Reading a Binder Interface: A Small Helical Protein on a Cupin

The target is a quercetin dioxygenase-like cupin family protein from Burkholderiaceae, possibly a single domain of it. Cupins are built around a barrel of beta strands.

Target sequence: MGYFLGPEKGSVTRADHRTYFGLDDSGSLFARLTNIDGDNQMEAILVRMPPGQKRSEIATRASEQLIHVLSGEITLTLECRDFLLSKGDCAQYKSKVPHAWENSSQGEATILWIGTPKLL

The site combines strand residues with the loops beside them. The strands offer a greasy surface, F21, L23, L29, F30, I45 and W113, with the charged R32 and E43 set among it. Around this lie the loop stretches T19 and Y20, D24, I36 to G38, I58 to A62, and the chain end, K118 to L120. A binder therefore meets oily patches, isolated charges and exposed backbone all at once.

The binder is a minibinder of 77 residues. Its first helix supplies most of the contacts. The end of the third helix and the short strand after it run along target residues 20 to 24, pairing backbone to backbone, and the second helix adds L48 near L119 and L120.

Starting binder: GFSVIEIDPQLALRLLELARDKLKDKGASEEEIKALARKWFNENIDKLYPDASDSEKELAKKNFAELLKRIRIIDNQ

The predicted pose of the binder on its target:
Amino acid sequence: MGYFLGPEKGSVTRADHRTYFGLDDSGSLFARLTNIDGDNQMEAILVRMPPGQKRSEIATRASEQLIHVLSGEITLTLECRDFLLSKGDCAQYKSKVPHAWENSSQGEATILWIGTPKLL
Amino acid sequence: GFSVIEIDPQLALRLLELARDKLKDKGASEEEIKALARKWFNENIDKLYPDASDSEKELAKKNFAELLKRIRIIDNQ
């Protein structure tokens, strides 16, 4: 078994080739940053939340998540406690733990979401 | 008691992007991409919800189809 010297096909994704998905009347945009083909277990999604947007993350499967605020601010409710997160702040939690996040600010928030294991 | 299975929009996005990639050379419409994502969700229901009852799995399939109606695919090129 030798070293694989280059990355697998699709290991690099480019920002100018992203597809964003919108949810009909919220204005939130979502873009996958990771390739879901193959054996990879880590998934990363870029979430853009307009002011006032709420997101409930009650998982139907056991998983672990990490969020990192790239810009703006959000309020994370985790185990019935509220945390205001701004640019650079990070939270990691098991998906079974009660959690919710919302953007109560006047500007857009951009969040990096990472989860494992992948669903498919 | 009765359990309502809500579908994580992130799951829907994962399946939609995979379906879009699979169909990229075929000029597929948004509706064709959604149809493939829905097919894959239904085919993998046991993996996605291994602890759910049969009735909960059928509700999940219905809820997934309803969620797809709310999603728009936005080409950012």

Every structure and every verdict on binding below is computed; nothing here has been measured. Each round is compared with the working design, meaning the best one so far, which changes only when a round is predicted to beat it.

Round 1. The substitution is R20->W, on helix 1. Here's the takeaway for R20->W: binding is predicted to deteriorate. In the working design, R20 lies against the target's T19 and hydrogen-bonds to it. The model finds no settled position for W20, so no replacement contact can be claimed. A likely reason is that a bulky, mostly nonpolar ring is a poor trade for a polar partner beside a threonine. The working design keeps R20.

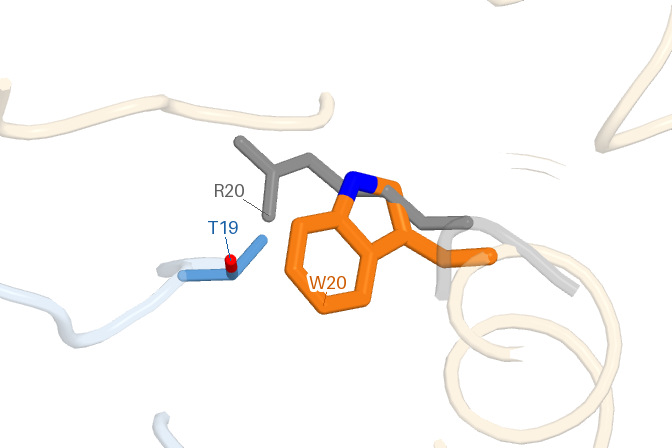
Close-up of R20->W beside the target's T19, with the old side chain in gray, the new one in orange and the target residue in blue. These views use one predicted model apiece and draw its polar contacts as dashes; the description keeps to bonds found in a majority of the models.

Round 2. Two substitutions come together on helix 1: Q10->P and D21->R. The binder with both is predicted to outbind the working design by a wide margin. Q10 rests on the target's I45, R55 and W113; P10 stays against I45 and W113, and its backbone hydrogen-bonds to R32. D21 has no steady partner, whereas R21 forms a salt bridge with the target's D37 and touches I36. Opposite charges plausibly help at position 21, but the two changes are never separated, so neither earns the credit alone. Both carry forward.

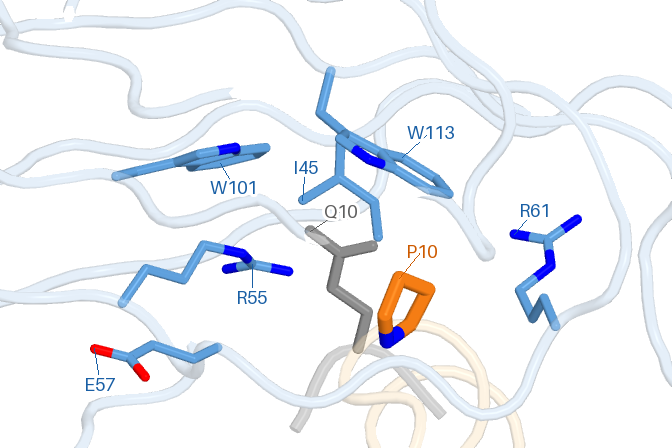
Close-up of Q10->P with the target's I45, R55 and W113 among the residues drawn.

Round 3. The substitution is R70->E, at the end of helix 3. R70->E appears to impair binding to the target, according to the model. R70 forms a salt bridge with the target's D24, covers L23 and pairs with D24 through the backbone. E70 retains only the backbone pairing. The inference is simple: an acid facing an acid loses the attraction and probably adds repulsion. R70 stays.

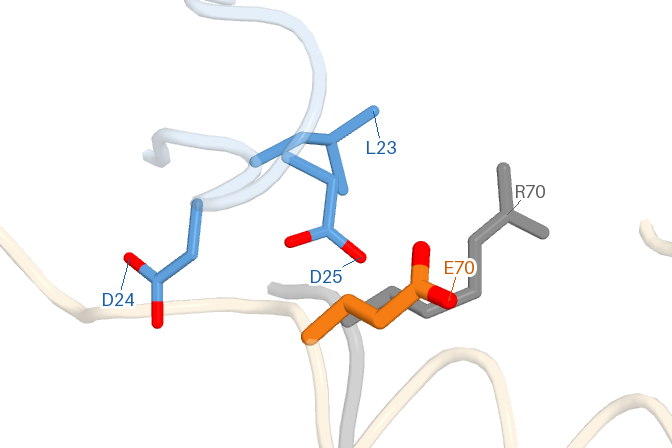
Close-up of R70->E with the target's L23, D24 and D25.

Round 4. The substitution is I71->K, on the binder's strand. Given I71->K, the model would expect binding that is greatly diminished. I71 sits on the target's F21. K71 leaves that ring, leans on L23 and forms a salt bridge with D25, while the neighboring R70 loses all its contacts with L23 and D24. One new salt bridge seems not to repay swapping a greasy side chain for a charged one against an aromatic ring. I71 stays.

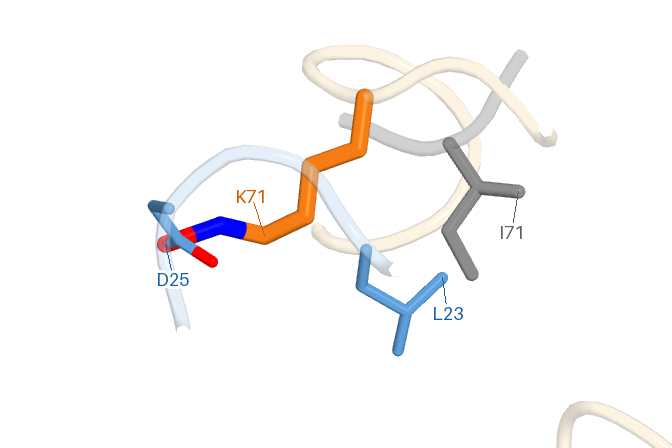
Close-up of I71->K with the target's L23 and D25, the old binder laid onto the new pose.

Round 5. The substitutions are E17->D, on helix 1, and I73->Y, on the strand. Here's the takeaway for the pair: binding is predicted to deteriorate. E17 bridges to the target's R32 and also covers F21 and I36. D17 keeps the salt bridge and I36 but no longer meets F21, perhaps because its side chain is shorter. Y73 holds on to F21 and adds T19. Nearby, L16 loses F21 and R20 loses its hydrogen bond to T19. The pair cannot be untangled, and the working design is unchanged.

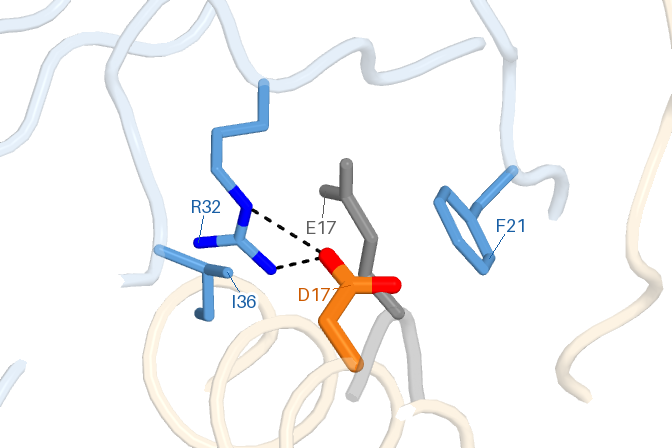
Close-up of E17->D with the target's F21, R32 and I36.

Round 6. The substitution is R72->Y, on the strand. The binder with R72->Y is predicted to match the working design. R72 pairs with the target's G22 through its backbone, and Y72 does the same, so the link that does not depend on the side chain survives. The tyrosine ring also covers G22, L23 and D24, while L48 on helix 2 loses L119. The gain and the loss may roughly cancel. R72 stays.

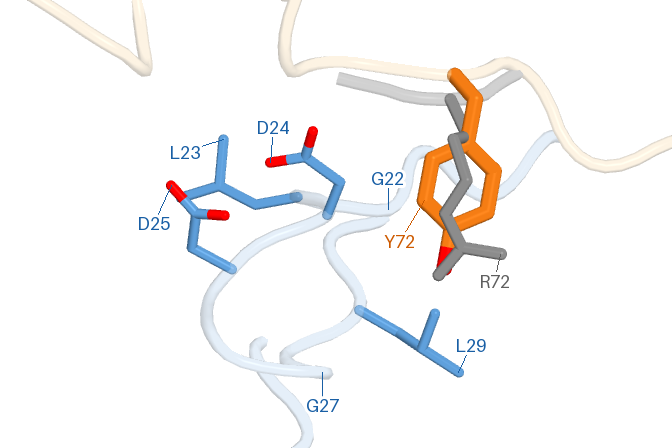
Close-up of R72->Y with the target's G22, L23 and D24 among the residues drawn.

Round 7. The substitutions are L11->S and L18->R, both on helix 1. Together they appear to have no effect on predicted binding to the target. L11 covers the target's L119 and L120, and the small, polar S11 only grazes them. L18 rests on I36; R18 still does, and its side chain hydrogen-bonds to the I36 backbone. One change may offset the other, but the pair does not show which matters. Both leucines stay.

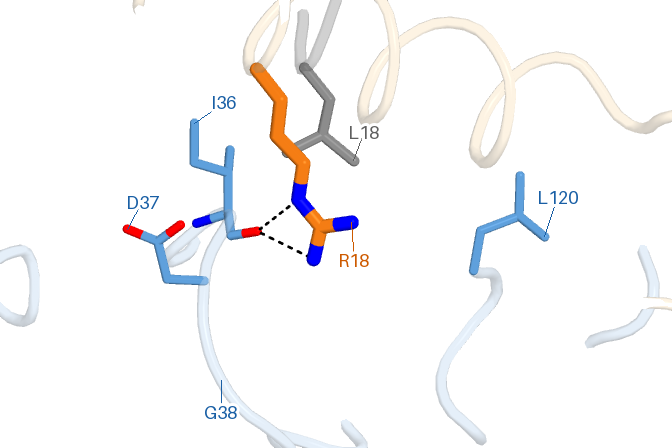
Close-up of L18->R with the target's I36, D37, G38 and L120.

Round 8. The substitution is I7->L, in the loop before helix 1. Given I7->L, the model would expect binding that is essentially unaltered. I7 makes only slight contact with the target's A59, and L7 makes equally slight contact with I58. Two greasy side chains of similar size at the interface's edge give little reason for a difference. I7 stays.

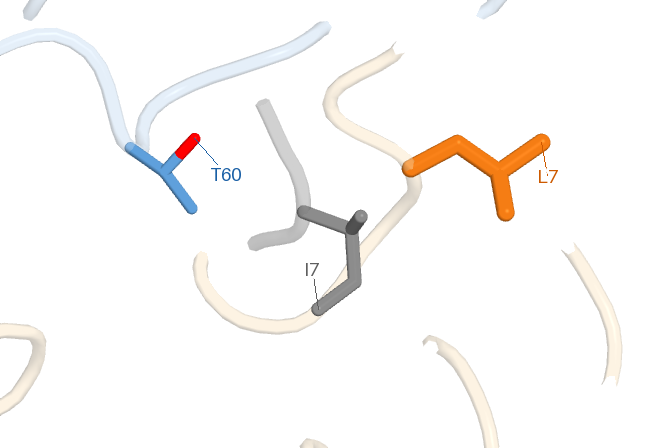
Close-up of I7->L near the target's T60.

Round 9. The substitution is I7->P, at the same loop position. Here's the takeaway for I7->P: binding is predicted to improve. P7 still only brushes the target's A59, as I7 does. Elsewhere P10 gains T60 and L48 loses L119. These contacts do not really explain the gain; proline's stiffness may steady the loop, but that is a guess. P7 joins the working design.

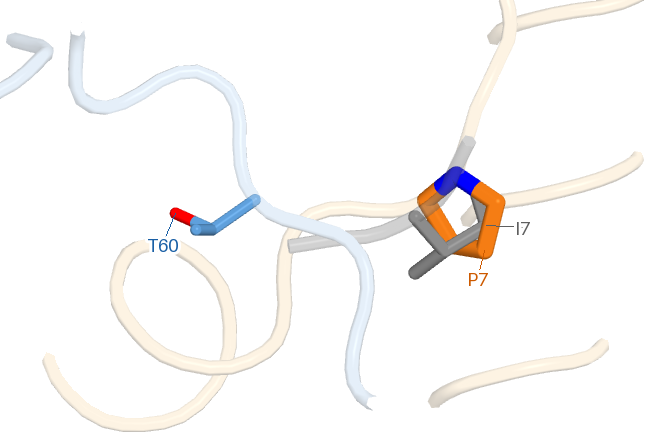
Close-up of I7->P near the target's T60.

Round 10. The substitution is L15->V, on helix 1. The binder with L15->V is predicted to underperform the working design. L15 rests on the target's L120, while the smaller V15 only skims it. R14 picks up I36, which evidently does not make up the difference. The likely cost is lost greasy surface. L15 stays.

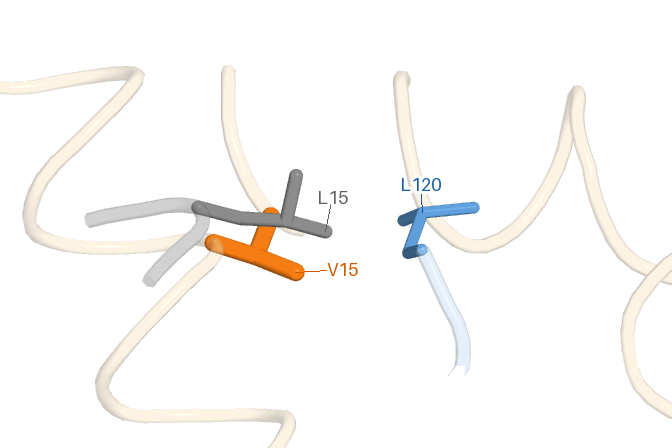
Close-up of L15->V with the target's L120.

Round 11. The substitution is P9->I, at the start of helix 1. P9->I appears to improve binding to the target, in the model's estimate. P9 touches the target's I58. I9 covers both I58 and A59 and pairs with A59 through the backbone. A larger greasy side chain plausibly suits these two nonpolar neighbors. E17 also gains T19 and F21, and L48 regains L119, though L15 now has only a light hold on L120. I9 joins the working design.

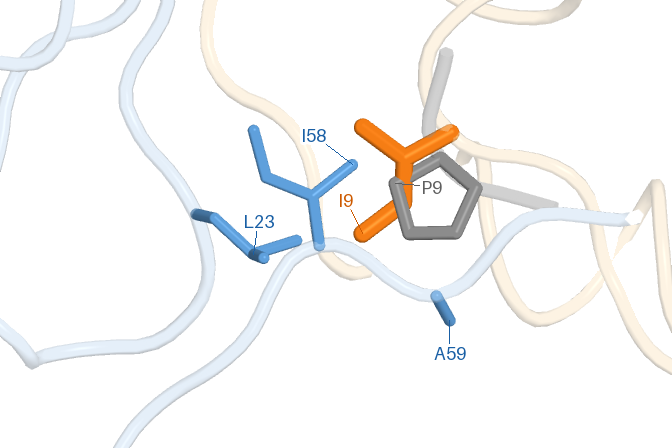
Close-up of P9->I with the target's L23, I58 and A59.

Round 12. The substitutions are L13->W and R14->N, adjacent on helix 1. Given both, the model would expect binding that is greatly diminished. L13 touches the target's F21 and R32; W13 spreads over F21, F30 and I45 but gives up R32. R14 covers R32 and I36, and its side chain hydrogen-bonds to the backbone of I36, G38 and L120. N14 keeps I36 and gains a hydrogen bond to E43. Asparagine's shorter side chain may account for the lost reach, but the tryptophan could be equally to blame. Neither is kept.

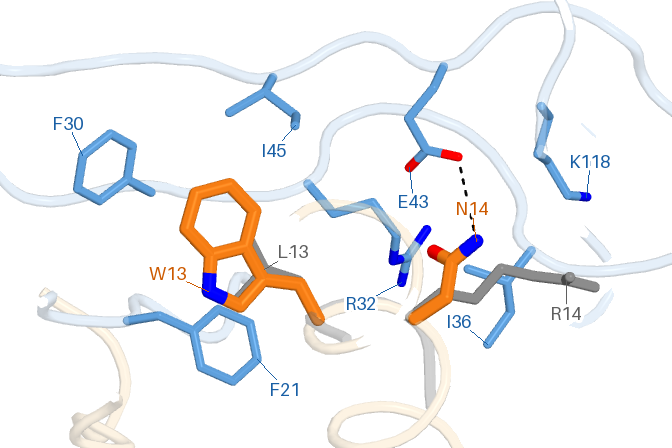
Close-up of R14->N and L13->W with the target's F21, F30, R32, I36, E43, I45 and K118.

Round 13. The substitutions are R14->E, on helix 1, and D75->H, in the tail. Here's the takeaway for the pair: binding is predicted to deteriorate sharply. E14 still covers the target's R32 and I36 and forms a salt bridge with K118, but it sits near the like-charged E43 and loses R14's hydrogen bonds to the loop backbone. Position 75 has no steady target contact before or after. Suspicion falls on the charge reversal, though the pair does not prove it. The working design stands.

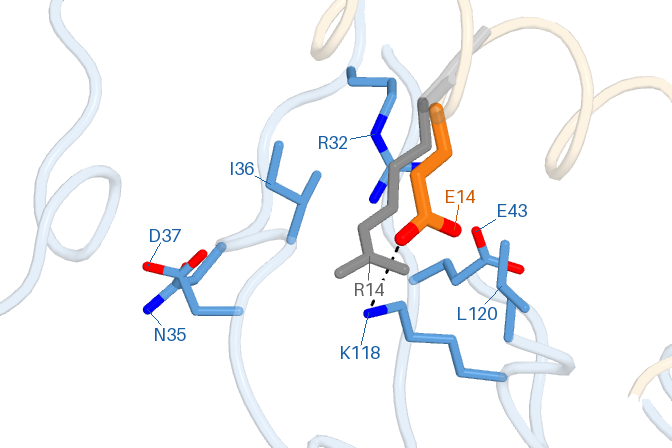
Close-up of R14->E with the target's R32, I36, E43 and K118 among the residues drawn.

Round 14. The substitution is R14->H, now on its own. The binder with R14->H is predicted to match the working design. H14 still covers the target's R32 and I36, adds L120, and keeps one side-chain hydrogen bond to the I36 backbone. E17 loses its contacts with T19, F21 and R32. Histidine is perhaps long and polar enough to do much of arginine's work. R14 stays.

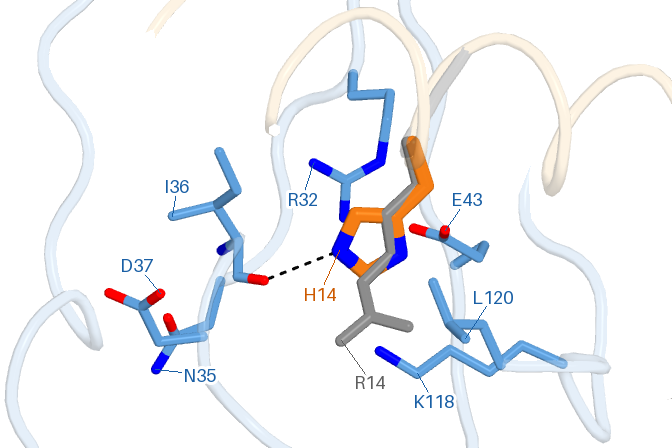
Close-up of R14->H with the target's R32, I36 and L120 among the residues drawn.

Round 15. The substitution is I74->L, in the loop after the strand. I74->L appears to have no effect on predicted binding to the target. Both side chains rest on the target's Y20 and F21, and both residues pair with Y20 through the backbone. Swapping one greasy side chain for another of equal size leaves the contacts intact. I74 stays.

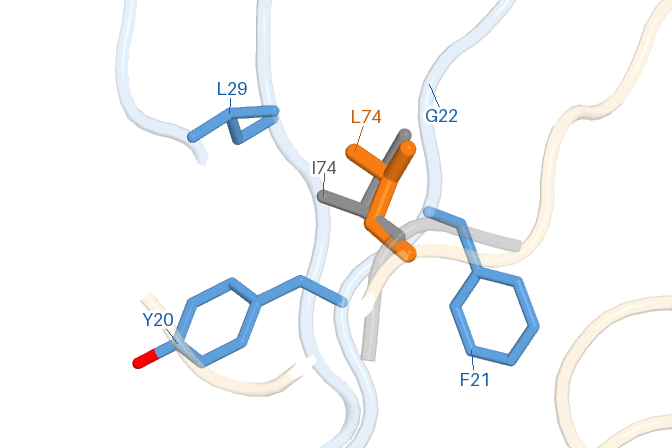
Close-up of I74->L with the target's Y20, F21, G22 and L29.

Round 16. The substitution is L15->F, on helix 1. Given L15->F, the model would expect binding that is diminished. L15 has only light contact with the target's L120, and F15 has no more. The visible losses are next door: L11 lets go of L120 and L48 of L119. A bulkier ring may crowd these neighbors. L15 stays.

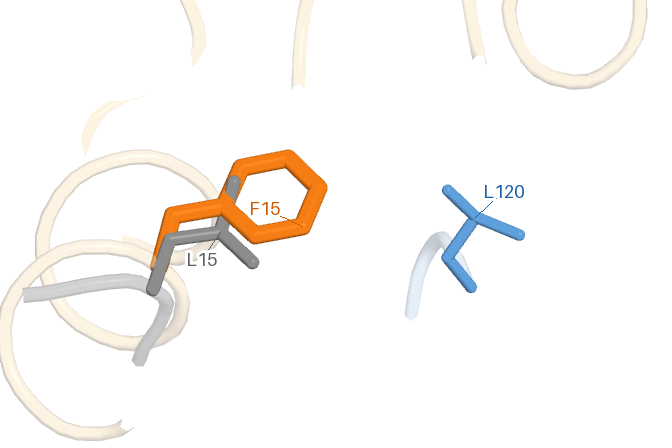
Close-up of L15->F with the target's L120.

The best design overall is the one reached in round 11. It carries Q10->P, D21->R, I7->P and P9->I, and is predicted to bind far better than the starting binder.

Final binder: GFSVIEPDIPLALRLLELARRKLKDKGASEEEIKALARKWFNENIDKLYPDASDSEKELAKKNFAELLKRIRIIDNQ

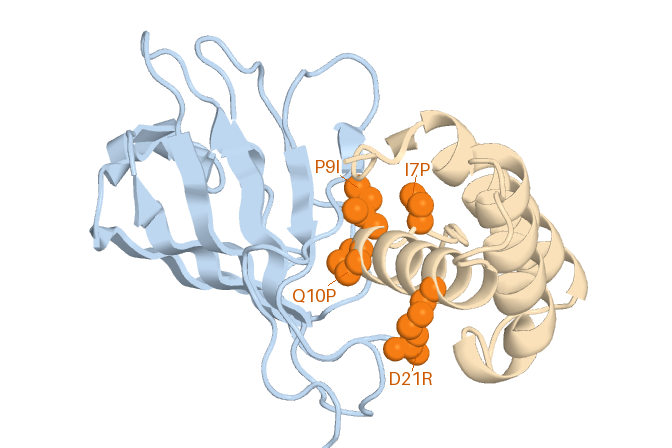
The whole final complex, target in pale blue and binder in pale orange, with the side chains that differ from the start as orange spheres.

What does this target want from a binder? The predictions favor a greasy first helix with well-placed charges. At its start, isoleucine at position 9 suits I58 and A59, and proline is favored at 7 for reasons the contacts leave open. Proline at 10 and arginine at 21, the latter facing D37, are favored as a pair. Position 15 favors leucine over both the smaller valine and the larger phenylalanine. Position 14 accepts arginine or histidine beside R32 and I36; glutamate and asparagine there coincide with large predicted losses, but always alongside a second change.

Along the target's edge strand, the predictions favor a basic residue at 70 to meet D24, and a greasy one at 71 to cover F21. Position 20 favors arginine over tryptophan next to T19. Positions 72 and 74 look more forgiving, since their backbone pairing survives a change of side chain. E17, with its salt bridge to R32, and I73, against F21, look worth keeping, though they were only changed together.

What to avoid, then, is an acid facing D24, a charge in place of the greasy contact on F21, and a change of size at position 15. A new contact is not a gain in itself: the lysine at 71 finds a salt bridge and is still predicted to bind far worse.